The target is a peptidoglycan binding-like domain-containing protein from Calditerricola satsumensis.

Target sequence: MVIDGPLFGYAGVEYRKLVRGDRGSLVVLVQNRLRAAGYYKGSCHGVFDGATEYAVKRFQRAWGLPVTGLIGWQDYVALGLIE

Starting antibody Fv, with heavy and light chains each numbered sequentially: VH: EVQLVESGGGLVQPGRSLRLSCAASGFTFSSYNMHWVRQVPGKGLEWVSGINLGGSLTGYVKSVKGRFTISRDNAKNSLYLQMNSLRAEDTALYYCVKADNDDDDGDFFDSWGQGTLVTVSS VL: DIQMTQSPSTLSASVGDRVTITCRASQSIEEFLAWYQQKPGKAPKFLIYKASKLYRGTPSRFSGSGDGTEFSLTISSLQPDDFATYYCLENYQLPRTFGQGTKVEIK

This is the structural model for those sequences.
Amino acid sequence: MVIDGPLFGYAGVEYRKLVRGDRGSLVVLVQNRLRAAGYYKGSCHGVFDGATEYAVKRFQRAWGLPVTGLIGWQDYVALGLIE
Amino acid sequence: EVQLVESGGGLVQPGRSLRLSCAASGFTFSSYNMHWVRQVPGKGLEWVSGINLGGSLTGYVKSVKGRFTISRDNAKNSLYLQMNSLRAEDTALYYCVKADNDDDDGDFFDSWGQGTLVTVSS
Amino acid sequence: DIQMTQSPSTLSASVGDRVTITCRASQSIEEFLAWYQQKPGKAPKFLIYKASKLYRGTPSRFSGSGDGTEFSLTISSLQPDDFATYYCLENYQLPRTFGQGTKVEIK
């Protein structure tokens, strides 16, 4: 499933595609998961900044996902946020 | 103290299966990526397979893909390697390996078990 | 797949010598390289991560350098405990790949 624009719900949370420049609680969740997996060293401040984008790309490359620098369905599954 | 104890190795004929297990203790198992690395006695190291902390991502070296399956049970602090259709070239000492992802943006192998020997011979 | 080539394959040295082992990657791996020490009959021991950072417990005589494709491990004054085989490992992508090893033995 490709998430581009509209929200989708899972377990009471509305998920969307995340890109550089996005902000909010979904970015905090992603930052926390990337830090737990060893790819993000910054604070989980909820701003999808350059450091967050770099961490996403590093995670994607290290585990054979498409290296897009953005968070879509595949990436949410890989981070354990959705099933 | 991190401890990784492998088991399930042995002598088997080509084409047969083995299941390796690794019992982990001394760290929060579910927080770390885990790997299998093998070594033919007296030879170099070869990464075999890896699995991420939640189990949703796996990877395999080309020579074992389709034959080996890595899995983990975070409730039992255990890592597994199901090895099907074994070949003579799979003969090696198999290490259970913990990755370190605490302080850096890397998947570095910081703790190793003692290994379990798999011998595939007629 | 990334190819990791170590040199030399074998190095003879005396206690007190400065020794340098090199590891070359077939493509840029940025700084995602680790060094391991292995003695016969033992599991590998983690020494250096992210090319140059000492893992806790690694003696300060060990140092690492490099970025991109060329990396080195240096032992500033070889000690009796340092005779072993050394491996580099890239953790840039799957599959993870080791160098073939460098055996450091007594001269």
């Amino acid at each position: 499933m490709v998430i581009d624009g509209p929200l989708f719900g899972y377990a009471g949370v509305e998920y969307r595609k995340l890109v550089r420049g996005d902000r909010g609680s979904l970015v905090v969740l992603v930052q926390n998961r990337l830090r737990a997996a060893g790819y993000y060293k910054g604070s989980c401040h909820g701003v999808f900044d350059g450091a967050t984008e770099y961490a996403v790309k590093r995670f994607q490359r290290a585990w054979g996902l498409p290296v897009t620098g953005l968070i879509g369905w595949q990436d949410y599954v890989a981070l354990g946020l959705i099933e | 103290e991190v401890q990784l104890v492998e088991s399930g190795g042995g002598l088997v004929q080509p084409g047969r299966s083995l299941r390796l297990s690794c019992a982990a203790s001394g760290f929060t198992f579910s927080s770390y990526n885990m790997h299998w690395v093998r070594q033919v006695p007296g030879k170099g190291l070869e990464w075999v397979s890896g699995i991420n902390l939640g189990g949703s991502l796996t990877g395999y070296v080309k020579s074992v893909k389709g034959r080996f399956t890595i899995s983990r049970d975070n409730a039992k602090n255990s890592l597994y390697l199901q090895m099907n259709s074994l070949r003579a070239e799979d003969t090696a000492l198999y290490y259970c390996v913990k990755a370190d992802n605490d302080d850096d943006d890397g998947d570095f192998f910081d703790s190793w078990g003692q290994g379990t020997l798999v011998t595939v011979s007629s | 797949d990334i190819q990791m080539t170590q040199s030399p394959s074998t190095l003879s040295a005396s206690v007190g010598d400065r020794v340098t082992i090199t590891c070359r990657a077939s493509q840029s791996i940025e700084e995602f390289l680790a060094w391991y020490q292995q003695k016969p009959g033992k599991a590998p021991k983690f020494l250096i991560y992210k090319a140059s950072k000492l893992y806790r417990g690694t003696p300060s005589r060990f140092s690492g350098s490099g970025d991109g494709t060329e990396f080195s491990l240096t032992i500033s004054s070889l000690q009796p405990d340092d005779f072993a085989t050394y491996y580099c490992l890239e953790n840039y992508q799957l599959p993870r790949t080791f160098g073939q090893g460098t055996k450091v033995e007594i001269k």

All structures and binding outcomes here are computed predictions rather than measurements.

The first candidate swaps heavy Asp107 to His in CDR-H3, where the aspartate only grazes target Tyr39 and Trp63. The thing to know about this swap is that it greatly strengthens the predicted interaction. The histidine hydrogen bonds to the backbone of target Ala37 and Gly38, rests against Gly38 and Tyr39, and also hydrogen bonds to Tyr39. A ring that can both pack and make polar contacts probably suits this loop better than a short acid. This becomes the current lead.

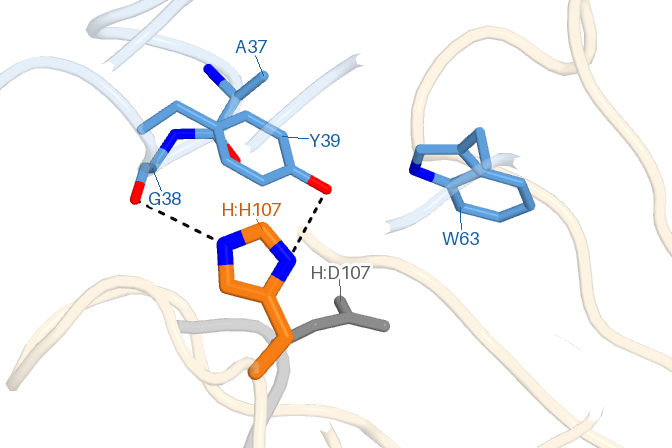
Heavy Asp107 to His, with the old side chain gray, the new one orange, and target Ala37, Gly38, Tyr39 and Trp63 blue. Dashes in these pictures mark polar contacts in a single prediction; the text follows the consensus of the predictions, so the two can differ.

Next come heavy Asp104 to Leu and light Phe32 to Tyr. The aspartate brushes target Gly38 and Lys41, while the phenylalanine lies against target Arg58. This variant is thought to leave the binder less able to bind than the current lead, according to the prediction, so it is dropped. The leucine finds no lasting contact. The tyrosine adds hydrogen bonds to target Tyr54 and Arg58, but those from heavy His107 to target Tyr39 and from light Asn91 to target Arg58 disappear, which may outweigh the gain.

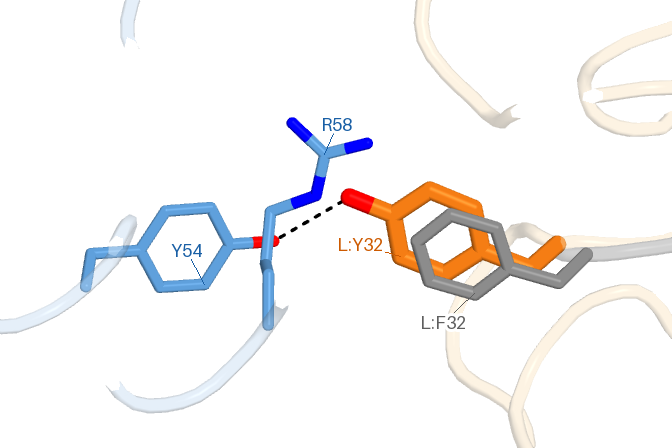
Light Phe32 to Tyr beside target Tyr54 and Arg58.

Heavy Leu53 to Phe changes a CDR-H2 residue that sits against target Ala37. Here the swap lowers predicted binding, and leucine stays. The ring touches the same alanine, so the contacts do not explain the decline.

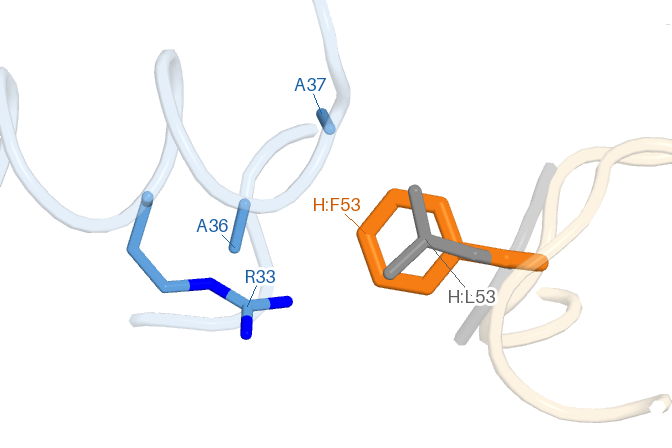
Heavy Leu53 to Phe near target Arg33, Ala36 and Ala37.

Heavy His107 to Phe arrives with light Glu30 to Asp. The histidine engages target Ala37 through Tyr39, whereas the glutamate hardly reaches target Tyr54. Carrying both swaps, the binder is predicted to be severely impaired relative to the current lead, and neither is kept. No reliable bound arrangement emerges. Losing the histidine's hydrogen bonding atoms is a plausible cause, though the pair cannot be separated.

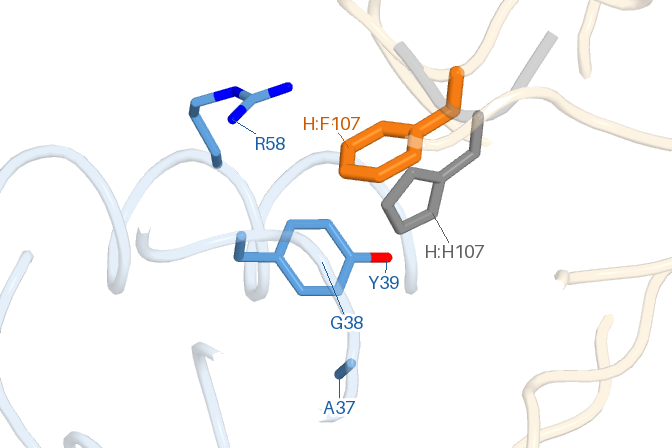
Heavy His107 to Phe with target Ala37, Gly38, Tyr39 and Arg58.

The next candidate shrinks three side chains: heavy Asn33 to Ser, heavy Asn101 to Gly and light Phe32 to Ser. The originals contact, respectively, target Trp63; target Ala36, Gly38 and Lys41; and target Arg58. With these tried, binding drops sharply, per the model, and the current lead stands. The antibody cannot be placed on the target with confidence, perhaps because several supports are trimmed at once.

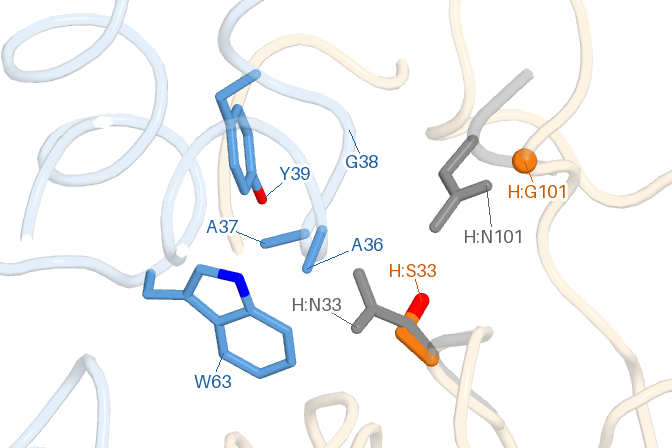
Heavy Asn101 to Gly and Asn33 to Ser, overlaid on the earlier design's pose, with target Ala36 through Tyr39 and Trp63.

Now heavy Ser56 to Thr is paired with heavy Asn101 to Phe. The serine hydrogen bonds to the backbone of target Ala78, and the asparagine makes hydrogen bonds with target Ala36 and Lys41 while touching Gly38. The thing to know about this pair is that it strengthens the modelled interaction. Threonine keeps the backbone bond and adds packing on target Ala78, while phenylalanine covers target Ala37 and Gly38. Heavy Asp104 also gains a salt bridge to target Lys41. The added nonpolar contact may help offset several lost hydrogen bonds. Both swaps join the current lead.

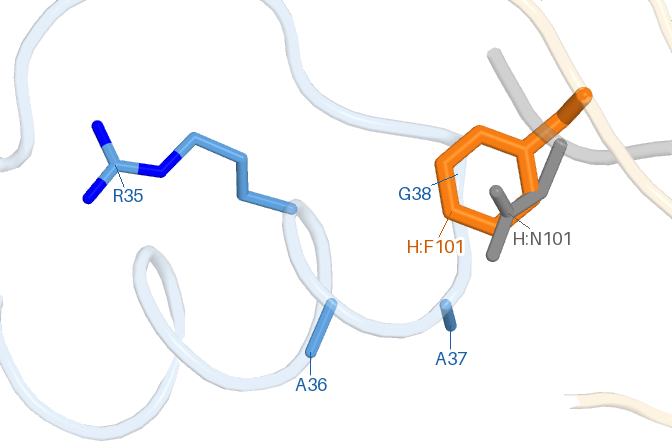
Heavy Asn101 to Phe alongside target Arg35 through Gly38.

Three heavy chain swaps follow: Asn33 to Asp, Gly54 to Leu and Ala99 to Glu. The asparagine now only skims target Trp63, and the other two have no consistent partner on the target. This variant is expected to leave the binder better able to bind, and it becomes the current lead. The aspartate settles against target Trp63, the leucine reaches target Leu79, and heavy Leu57 regains a contact with target Leu65. The glutamate makes no stable target contact. A broader hydrophobic patch could explain the gain, but no swap can take sole credit.

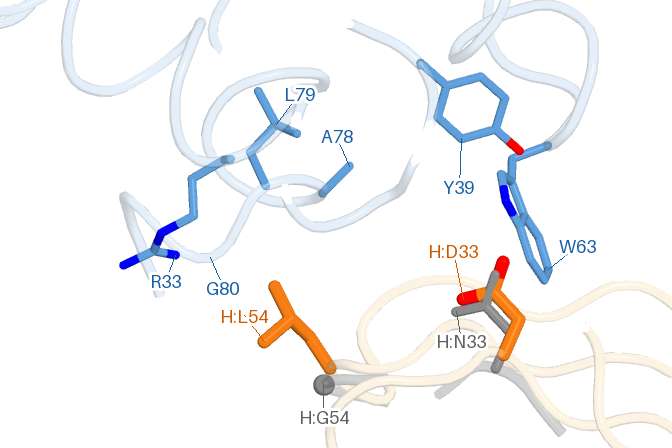
Heavy Gly54 to Leu and Asn33 to Asp, with target residues including Trp63, Ala78 and Leu79.

Another candidate combines heavy Leu57 to Arg, heavy Phe101 to Asn and light Gln93 to Asn. The leucine nestles among target Phe59, Trp63, Leu65 and Ala78, the phenylalanine covers target Ala37 and Gly38, and the glutamine grazes target Arg61 and Ala62. Here the combination lowers computed binding and is set aside. Both asparagines make contacts, and the arginine hydrogen bonds to the backbone of target Trp63, but it loses Phe59. Heavy Leu54 and His107 also let go of target Leu79 and Gly38, respectively. A charge in a hydrophobic patch may be part of the cost.

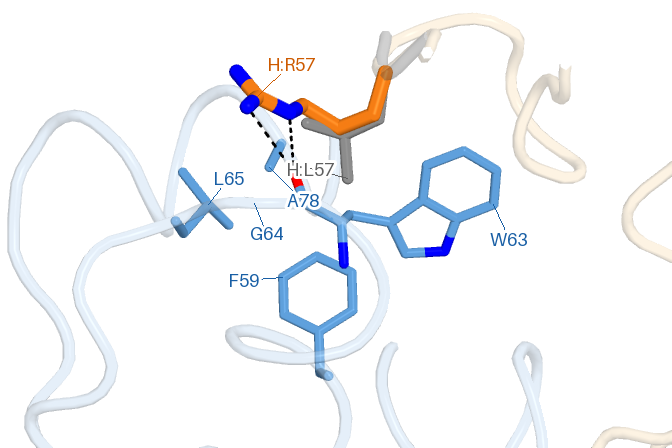
Heavy Leu57 to Arg among target Phe59, Trp63, Leu65 and Ala78.

Heavy Thr56 to Phe replaces a residue that both touches target Ala78 and hydrogen bonds to its backbone. Carrying this swap, the binder is impaired in predicted binding compared with the current lead, so threonine remains. The ring meets target Gly80 instead, and heavy Leu53, Leu54 and Leu57 all lose some packing. Removing the hydroxyl and adding bulk probably unsettles the loop.

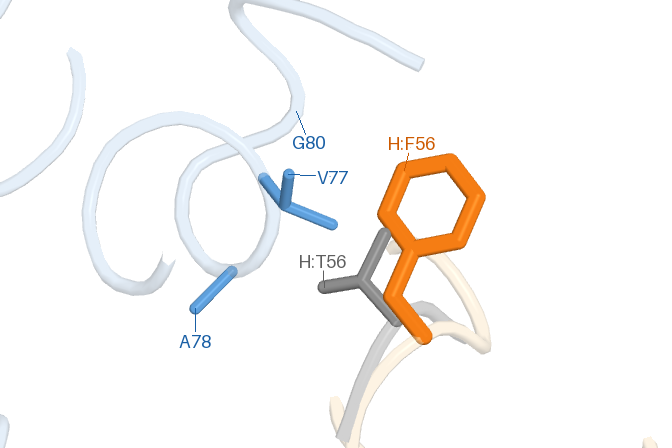
Heavy Thr56 to Phe near target Val77, Ala78 and Gly80.

Light Glu30 to Met alters a residue in only faint contact with target Tyr54 and Arg61. With methionine tried, binding holds about steady, per the model. It leans on target Tyr54, but this peripheral contact seems to be worth little, and the swap is not adopted.

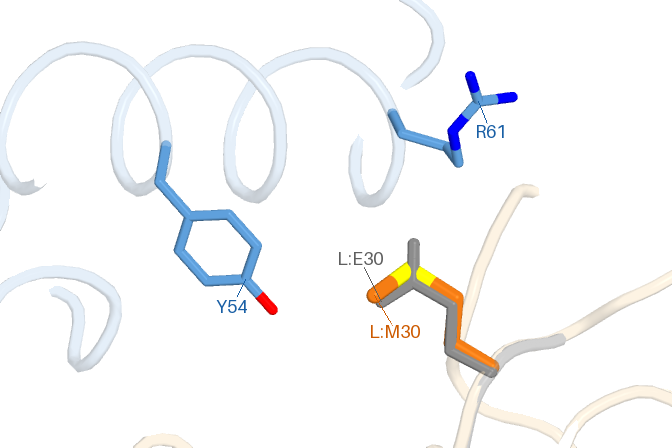
Light Glu30 to Met beside target Tyr54 and Arg61.

Heavy Gly59 to Ser comes with heavy Phe101 to Tyr. The glycine just reaches target Trp63, and the phenylalanine lies over target Ala37 and Gly38. The thing to know about these swaps is that they greatly weaken the predicted interaction, and both are discarded. Serine still scarcely meets the target, while tyrosine keeps the packing and adds a hydrogen bond to the backbone of target Ala36. Elsewhere, heavy Leu57 loses target Leu65 and the light chain trades some contacts. None of this clearly explains so large a fall.

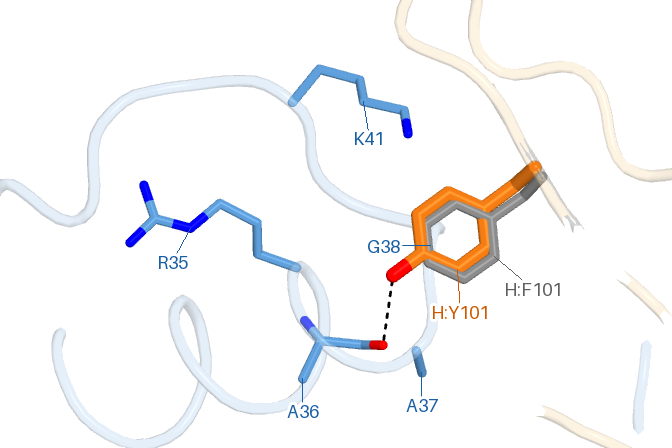
Heavy Phe101 to Tyr with target Arg35 through Gly38 and Lys41.

The next pair is heavy Asp105 to Gln and light Leu94 to Thr. The aspartate forms a salt bridge with target Arg58, and the leucine rests on target Trp63. This variant is expected to leave the binder about as able to bind as before, so the current lead is retained. Glutamine lies along target Gly38 through Lys41 and hydrogen bonds to Arg58 through its own backbone. Threonine still touches target Trp63 and bonds to the backbone of Ala62, which light Arg96 releases. The gains and losses plausibly cancel.

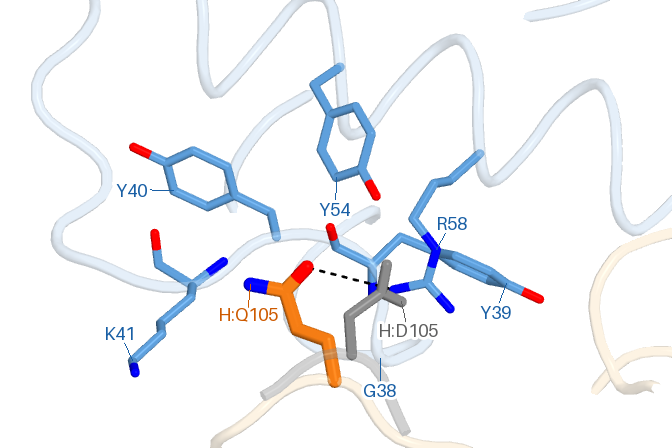
Heavy Asp105 to Gln with target Gly38 through Lys41, Tyr54 and Arg58.

Heavy Asn52 to Thr, heavy Leu53 to Ile and light Phe32 to Glu change residues that sit against target Trp63, Ala37 and Arg58, respectively. Here the trio lowers modelled binding and is not carried forward. Threonine keeps its contact and glutamate forms a salt bridge with target Arg58, but isoleucine has no steady partner and heavy Leu54 leaves target Leu79. The new charge pair may not repay the lost hydrophobic packing.

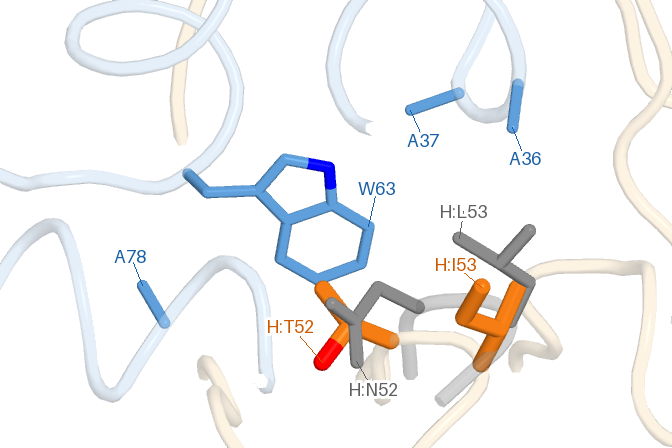
Heavy Asn52 to Thr and Leu53 to Ile near target Ala36, Ala37, Trp63 and Ala78.

Light Phe32 to Ile, on its own, removes the ring lying against target Arg58. Carrying it, the binder is essentially unchanged in predicted binding, and the current lead keeps phenylalanine. Isoleucine only brushes the arginine, while heavy Asp105 picks up contacts with target Tyr39 and Arg58. The ring therefore appears dispensable, possibly because the heavy chain compensates.

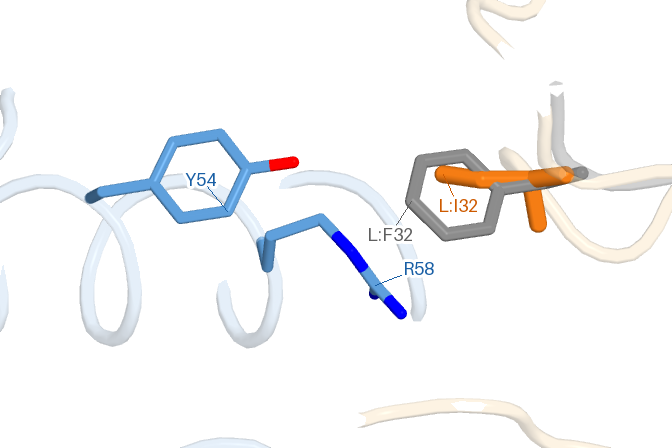
Light Phe32 to Ile beside target Tyr54 and Arg58.

Another heavy chain candidate brings Thr56 to Asn, Gly59 to Ile and Phe101 to Leu. The threonine holds target Ala78, the glycine skims target Trp63, and the phenylalanine covers target Ala37 and Gly38. With these tried, binding drops steeply, per the model, and none is kept. Asparagine bonds to the backbone of target Val77 and Ala78, isoleucine meets Trp63, and leucine retains the ring's partners. However, packing on target Leu65 and Leu79 is lost, as is the salt bridge to Arg58. Both candidates that replace heavy Gly59 fare much worse, which hints at limited room there, but both also replace heavy Phe101.

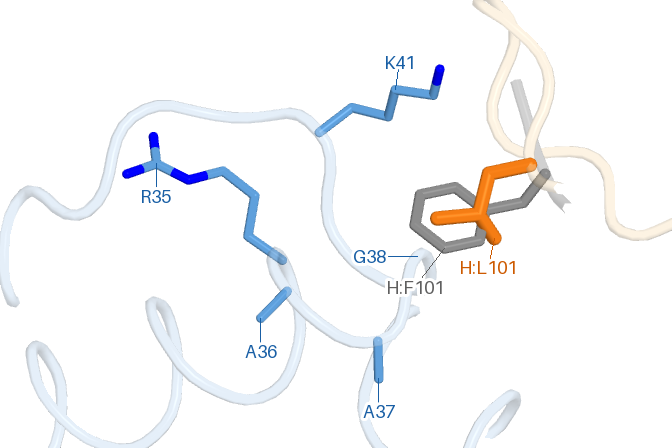
Heavy Phe101 to Leu with target Arg35 through Gly38 and Lys41.

The best design overall carries the heavy chain swaps Asn33 to Asp, Gly54 to Leu, Ser56 to Thr, Ala99 to Glu, Asn101 to Phe and Asp107 to His, with the light chain unchanged. Its interface is modelled with confidence, and it is predicted to bind far better than the start.

Final sequence: VH: EVQLVESGGGLVQPGRSLRLSCAASGFTFSSYDMHWVRQVPGKGLEWVSGINLLGTLTGYVKSVKGRFTISRDNAKNSLYLQMNSLRAEDTALYYCVKEDFDDDDGHFFDSWGQGTLVTVSS VL: DIQMTQSPSTLSASVGDRVTITCRASQSIEEFLAWYQQKPGKAPKFLIYKASKLYRGTPSRFSGSGDGTEFSLTISSLQPDDFATYYCLENYQLPRTFGQGTKVEIK

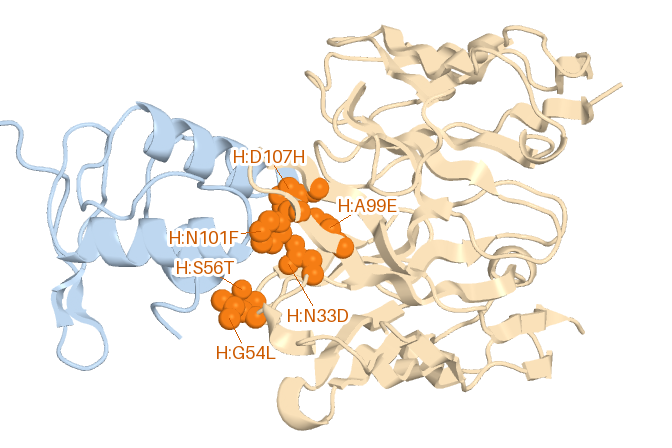
The final complex, with the target pale blue, the binder pale orange and side chains that differ from the start as orange spheres.

Against this target, the predictions favor a binder that covers two patches. At target Ala37 through Tyr39, the clearest preference is histidine at heavy 107, which both packs and hydrogen bonds. Phenylalanine at heavy 101 accompanies it, though its effect is never isolated. Around target Trp63, Leu65, Ala78 and Leu79, the favored arrangement has leucines at heavy 54 and 57, aspartate at heavy 33, and a small hydroxyl side chain at heavy 56 to reach the target backbone.

Light 30 and 32 each tolerate a nonpolar replacement, and heavy 105 and light 94 tolerate a joint change to neutral polar residues. The predictions argue against phenylalanine at heavy 53 or 56 and, less certainly, against arginine at heavy 57, replacing heavy Gly59 and Phe101 together, or shrinking several contact residues at once. They also suggest that a new hydrogen bond or salt bridge is a poor trade when existing hydrophobic packing is lost along the way.